Engineer: The target is large ribosomal subunit protein uL23 from Pseudomonadota: MSVKPELYDVIRRPIITEKSTMASEHNAVVFEVAIDANKPQIKEAVEALFNVKVKAVNTVVSKGKVKRFRGKVGKRKDTKKAYVTLQEGNAIDVATGL

The starting minibinder is: SEELARRIARKLREFFYQAVEAIERDLKSASYVKNTMRFIALALYQIRKSEDARELIRETIEAFKRLEEKYGGFKDIVELFERVLNAQ

Predicted complex (target, then binder):
């Protein structure tokens, strides 16, 4: 494995949702990613980690909300989501052939 | 390297916990969770010689066998991970 360790830190966790129209085709996945990651970095990380070919990456930043607790003001951190669309005929079918 | 494989396996274990938790919270998420599990399997395949990866594969098989017994419909995931574990 020749992938640089910092690329794996780009992908934080999968976003598992009840509404999964993109995932229903089994060629799309949603991840929370590092806030400072750009689309090329996300594409590279997904391709290296999962051995797949990425067709498109779309990102959305969610601003942290300001919350009050016992009169103290707190703010949750911003998060970035990446909607990763895979090219047709990707490595998922290869895994079934193992 | 073995340290890289350990770091990857640790991250994948977190993904696995979230996937199982999602199924137990709401079975309707099973389709999306299975897609997530297929991605986890692909990643584990790449580091499958690592003992950390093999341990996660075995744990995943055990968990999904319990889900299959309880709900049905997870045998495909069990079989997928068994193939990864036994791959050369």
């Amino acid at each position: 494995m020749s992938v640089k360790p910092e690329l794996y830190d780009v992908i934080r966790r999968p976003i598992i949702t009840e509404k999964s129209t993109m995932a229903s085709e089994h060629n799309a996945v949603v991840f929370e990613v590092a806030i400072d990651a750009n689309k090329p970095q996300i594409k590279e990380a997904v391709e290296a980690l999962f051995n797949v070919k990425v067709k498109a990456v779309n990102t959305v930043v969610s601003k942290g909300k300001v919350k009050r607790f016992r009169g103290k003001v707190g703010k949750r951190k911003d998060t970035k989501k990446a909607y990763v669309t895979l090219q047709e005929g990707n490595a998922i079918d290869v895994a079934t052939g193992l | 390297s073995e340290e890289l494989a350990r770091r990857i396996a640790r991250k994948l274990r977190e993904f696995f916990y979230q996937a199982v938790e999602a199924i137990e919270r709401d079975l309707k998420s099973a389709s999306y969770v299975k897609n997530t599990m297929r991605f986890i399997a692909l990643a584990l395949y790449q580091i499958r010689k690592s003992e950390d990866a093999r341990e996660l594969i075995r744990e995943t098989i055990e968990a999904f066998k319990r889900l299959e017994e309880k709900y049905g419909g997870f045998k495909d995931i069990v079989e997928l991970f068994e193939r990864v574990l036994n791959a050369q």

Analyst: Every structure and binding outcome here is predicted, not measured.

Engineer: Binder F39, on helix 2, rests against target V29, F50, L86 and I92. Good or bad for binding: F39->S?

Analyst: Very bad, by prediction. The binder no longer has a reliable placement on the target. A small, polar serine probably cannot fill the hydrophobic pocket that holds the ring. The starting design remains the reference.

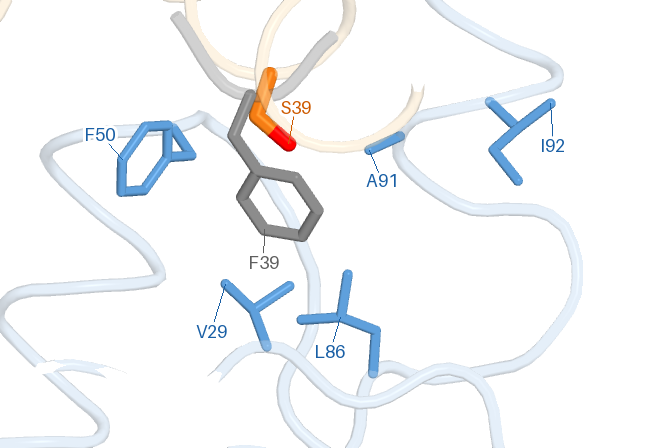
F39->S beside target V29, F50, L86 and I92, with the old side chain gray, the new one orange and target residues blue. The close-ups each come from a single predicted structure, whose polar contacts are dashed; a bond that most other predictions lack is treated as absent in the text.

Engineer: Binder N35, on helix 2, hydrogen-bonds to the backbone of target A28. Is the N35->M mutant an improvement over the reference?

Analyst: No, it's predicted to be on par, so N35 stays. Methionine lies against target N27 and V29, and binder Y32 also reaches V29. The added packing may offset the lost hydrogen bond.

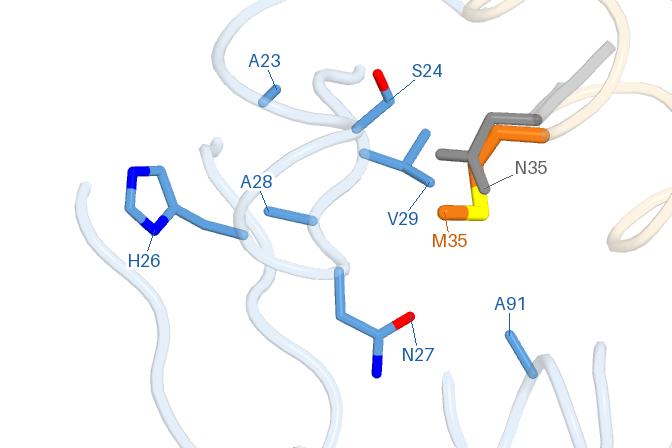
N35->M near target N27, A28 and V29.

Engineer: On helix 1, binder I8 touches target Y8. On helix 2, S29 has no stable partner and Y32 touches target I16. Should I expect I8->Y + S29->F + Y32->F to boost binding?

Analyst: No, expect a decline, so the reference stands. The new tyrosine meets target Y8 and L49 and bonds to the L49 backbone. Binder F29 covers target I16, T17, E18 and T21, while F32 meets I16, S20 and T21. Binder K28 gains a salt bridge to target E18, but binder Q46 loses its bond to target A48. Added contacts need not mean a better fit, and no single substitution can be blamed.

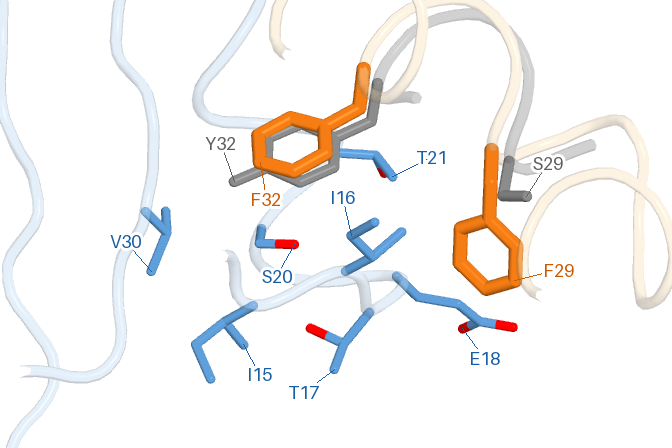
Y32->F and S29->F near target I16, T17, E18, S20 and T21.

Engineer: Binder K11, on helix 1, hydrogen-bonds to the backbone of target Y8 and I11. Does K11->T bind more tightly or more loosely than the reference?

Analyst: Far more loosely in the prediction. Threonine makes no lasting contact, and binder F15, T36 and Q46 lose their links to target R12, P14 and A48, respectively. It is probably too short to span the gap that lysine crosses.

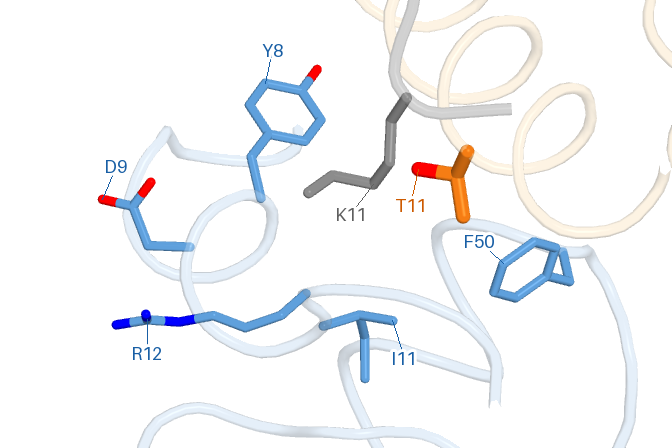
K11->T near target Y8, I11 and R12.

Engineer: Binder T36, on helix 2, sits against target P14. Good or bad for binding: T36->G?

Analyst: Predicted to be very bad, with no dependable bound arrangement. Glycine removes the side chain that meets the proline and tends to destabilize helices, and either effect could be responsible.

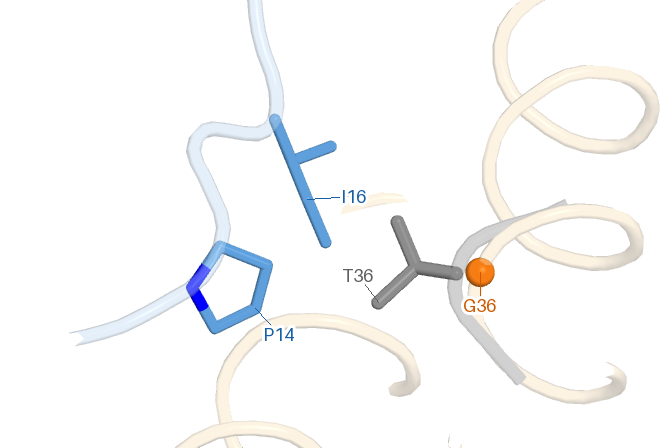
T36->G near target P14 and I16.

Engineer: Binder Q18, on helix 1, leans on target R13. Is Q18->I an improvement over the reference?

Analyst: Yes, a predicted improvement, and this mutant becomes the reference. Isoleucine keeps target R13 and adds P14, while binder F15 gains target I11 and binder L42 gains target F50. A nonpolar side chain likely suits the proline ring and the hydrocarbon part of the arginine.

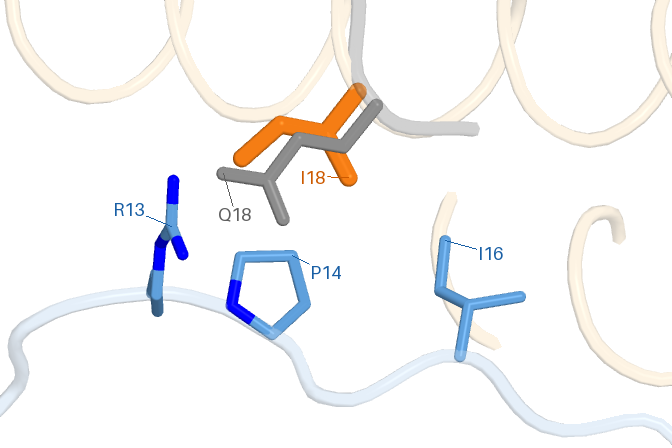
Q18->I near target R13, P14 and I16.

Engineer: Binder F15, on helix 1, now spans target I11, R12, R13 and P14. Should I expect F15->I to boost binding?

Analyst: No, expect a steep decline. Isoleucine retains only target P14, and binder T36, L42 and A43 lose contacts too. Hydrophobicity alone seems insufficient, as this stretch probably needs the breadth of the ring.

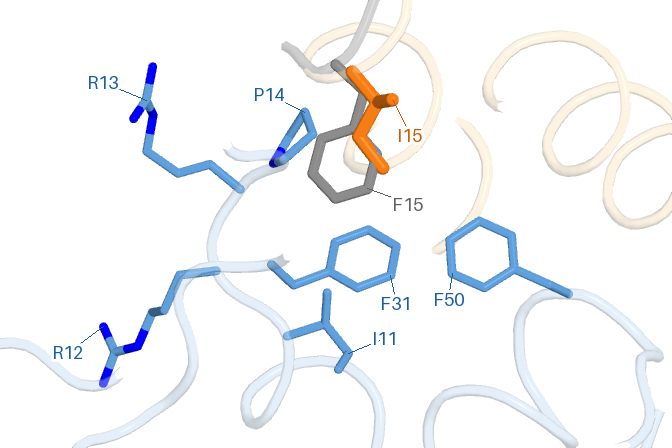
F15->I near target I11, R12, R13 and P14.

Engineer: Binder S29, on helix 2, only grazes target I16. Would you tell me whether S29->L binds more tightly or more loosely?

Analyst: More tightly than the reference, by prediction, so it is carried forward with Q18->I. Leucine settles against target I16 and T17, plausibly covering nonpolar surface that serine leaves open. Phenylalanine reaches this patch too, but its effect in the earlier mutant cannot be separated from the accompanying substitutions.

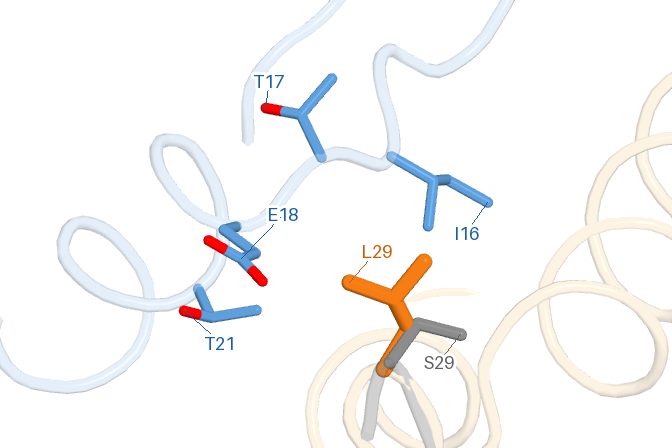
S29->L near target I16, T17 and E18.

Engineer: Binder Q46, on helix 2, hydrogen-bonds to the backbone of target A48 and L49 and touches N51. Good or bad for binding: Q46->T?

Analyst: Bad, according to the prediction. Threonine loses those bonds and just brushes target N51. Although polar, it apparently lacks the length to reach that backbone.

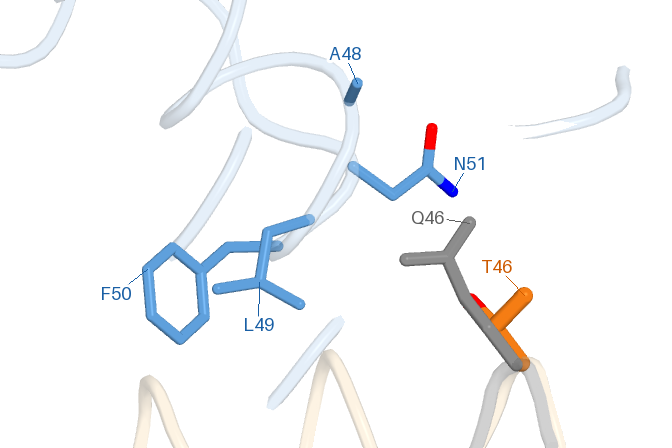
Q46->T near target A48, L49 and N51.

Engineer: So binder Q46 keeps those bonds. Binder R25, on helix 1, skims target I16, and binder N35 now only skims target S24 and V29. Is R25->E + N35->I + Q46->R an improvement?

Analyst: Yes, a computed improvement, and all three enter the reference. Binder E25 has no persistent contact, I35 nestles against target A91 and I92, and R46 keeps the backbone bond to target A48. Binder R38 now touches target V94 and bonds to its backbone, while binder F39 trades target A91 for V52. New hydrophobic packing and a long hydrogen-bond donor may both help, but the credit belongs to the set.

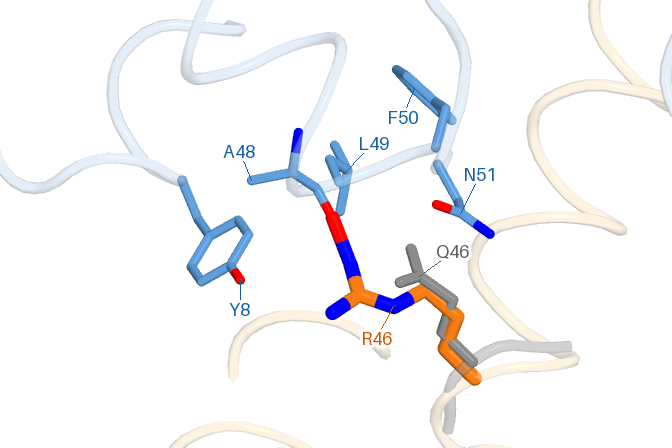
Q46->R near target A48, L49 and N51.

Engineer: Binder K11 still bonds to the backbone of target Y8 and I11. On helix 2, A41 scarcely reaches target L98, while Y45 rests on it. Should I expect K11->Y + A41->V + Y45->R to boost binding?

Analyst: No, expect a large decline. Binder Y11 contacts target Y8 and L49 and keeps the bond to I11, and binder V41 and R45 both meet target L98. Binder F15 gains target F31 but loses I11 and R12, and binder I35 loses target A91. The bulky tyrosine might displace F15, though the substitutions cannot be judged separately.

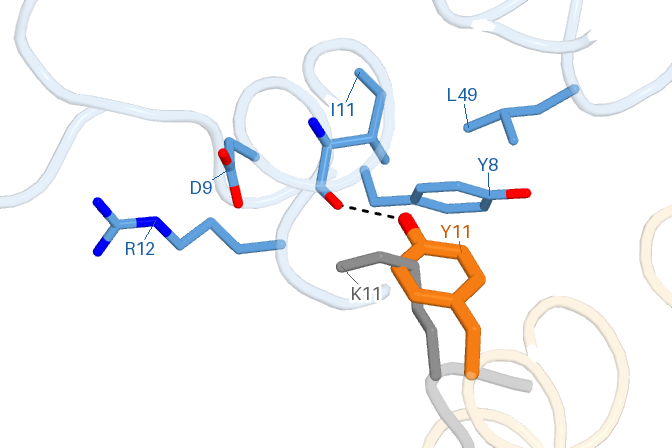
K11->Y near target Y8, I11 and L49.

Engineer: Binder Y32 now lies across target I16, S20, T21 and S24 and hydrogen-bonds to the V30 backbone. Does Y32->A bind more tightly or more loosely than the reference?

Analyst: More loosely, as modelled. Alanine touches only target T21. Binder I35 shifts from target A91 to V29, and binder R38 from target V94 to I92 and T96. Those adjustments seemingly cannot replace the ring's packing and its hydrogen bond.

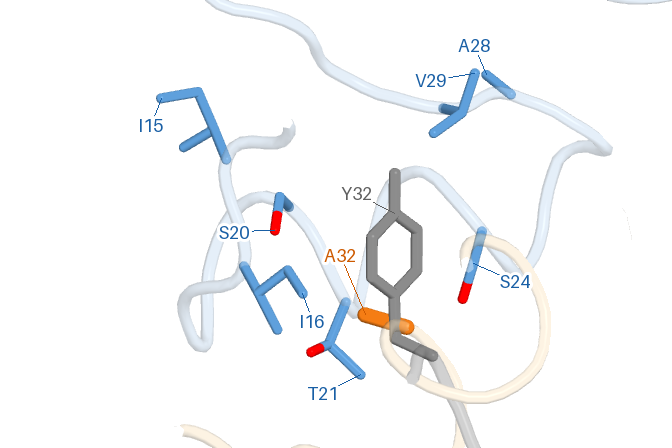
Y32->A near target I16, S20, T21 and S24.

Engineer: Binder R7, on helix 1, forms a salt bridge with target D9. Good or bad for binding: R7->K?

Analyst: Neither good nor bad in the prediction, so R7 stays. Lysine keeps the charge but holds no consistent contact. That suggests the bridge contributes little, as is common when water competes for charged groups.

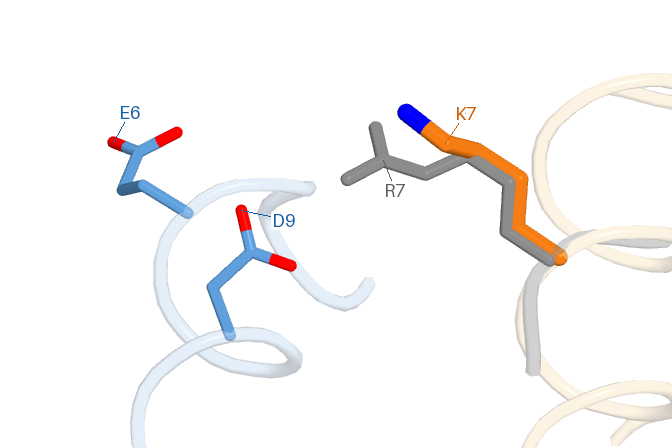
R7->K near target E6 and D9.

Engineer: Back at binder K11, with its backbone bonds to target Y8 and I11, is K11->M an improvement over the reference?

Analyst: No, it's computed to be on par, and lysine stays. Methionine gives up the bonds but fits against target Y8 and L49, while binder F15 adds target F31. Packing by a long, flexible side chain can apparently replace the bonds, whereas threonine supplies neither.

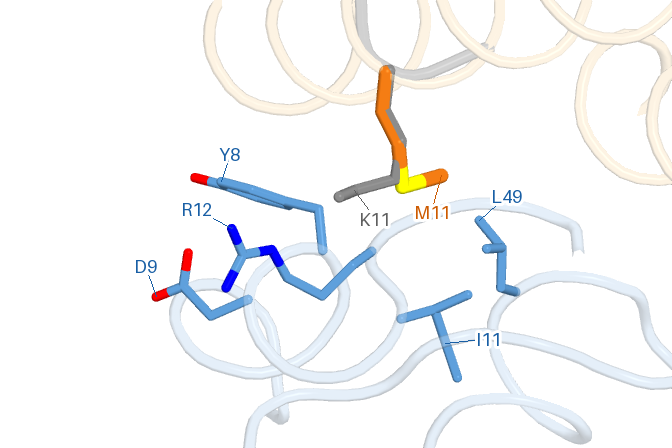
K11->M near target Y8, I11 and L49.

Engineer: Binder A19, on helix 1, makes only glancing contact with target I16. Should I expect A19->I to boost binding?

Analyst: No, expect a sharp decline. Isoleucine still hardly meets I16, so its own contacts don't explain the drop. Binder K28 gains a salt bridge to target E18, but binder I35 and T36 lose target A91 and I16, respectively, and binder R38 loses its bond to target V94. The extra bulk may nudge helix 2 out of position.

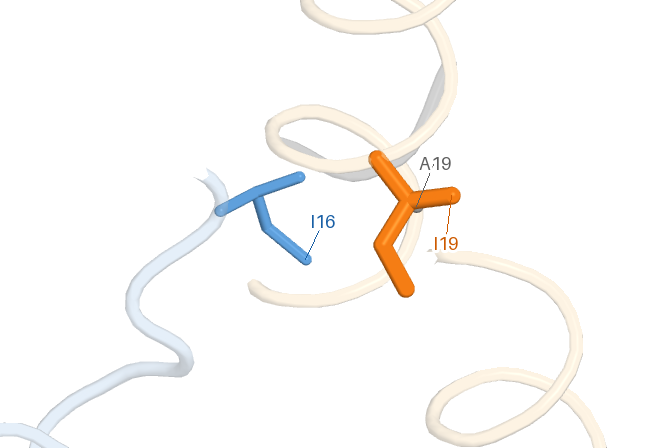
A19->I near target I16.

Engineer: On helix 1, binder L4 touches target Y8 and A19 grazes target I16. Binder F39 sits among target V29, F50, V52, L86 and V94. Does L4->F + A19->R + F39->Y bind more tightly or more loosely?

Analyst: Far more loosely, by prediction, with no trustworthy placement from which to read contacts. Burying a hydroxyl in the hydrophobic pocket could be costly, as could crowding position 19, but neither cause is isolated.

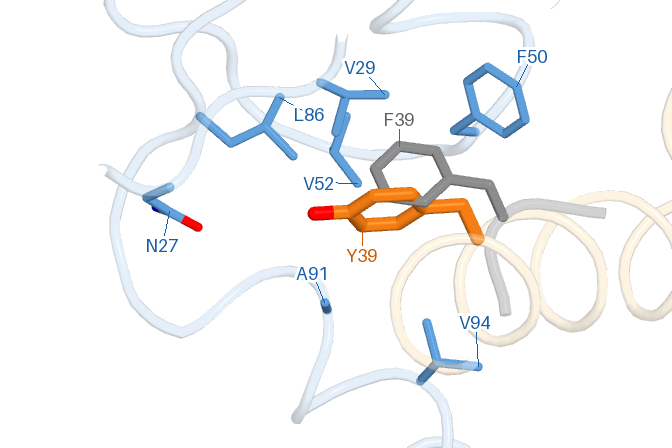
F39->Y near target V29, F50, V52, L86 and V94.

Engineer: Which design comes out best overall?

Analyst: The one carrying Q18->I + R25->E + S29->L + N35->I + Q46->R. It is predicted to bind far better than the start, with a confidently modelled interface: SEELARRIARKLREFFYIAVEAIEEDLKLASYVKITMRFIALALYRIRKSEDARELIRETIEAFKRLEEKYGGFKDIVELFERVLNAQ

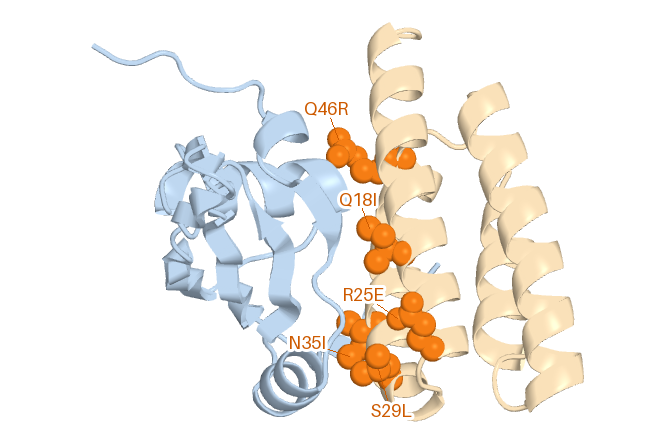
The whole final complex, with the target pale blue, the binder pale orange and side chains that differ from the start as orange spheres.

Engineer: What does this target want from a binder?

Analyst: The predictions favor a largely hydrophobic face on binder helices 1 and 2, built around aromatic side chains. F39 fills the pocket around target V29, F50 and L86, F15 covers target I11 through P14, and Y32 lies over target I16, S20, T21 and S24. Beside them, binder T36 and I18 meet target P14, and binder L29 covers target I16 and T17. Nonpolar side chains at 18 and 29 each help, while binder E25, I35 and R46 are supported only as a group.

Reach also appears to matter. The predictions favor lysine or methionine at binder position 11 and a long hydrogen-bond donor at 46, whereas the salt bridge from position 7 looks dispensable. They argue against replacing those aromatic rings with smaller side chains, putting threonine at 11 or 46, placing glycine at 36, or adding bulk at 19.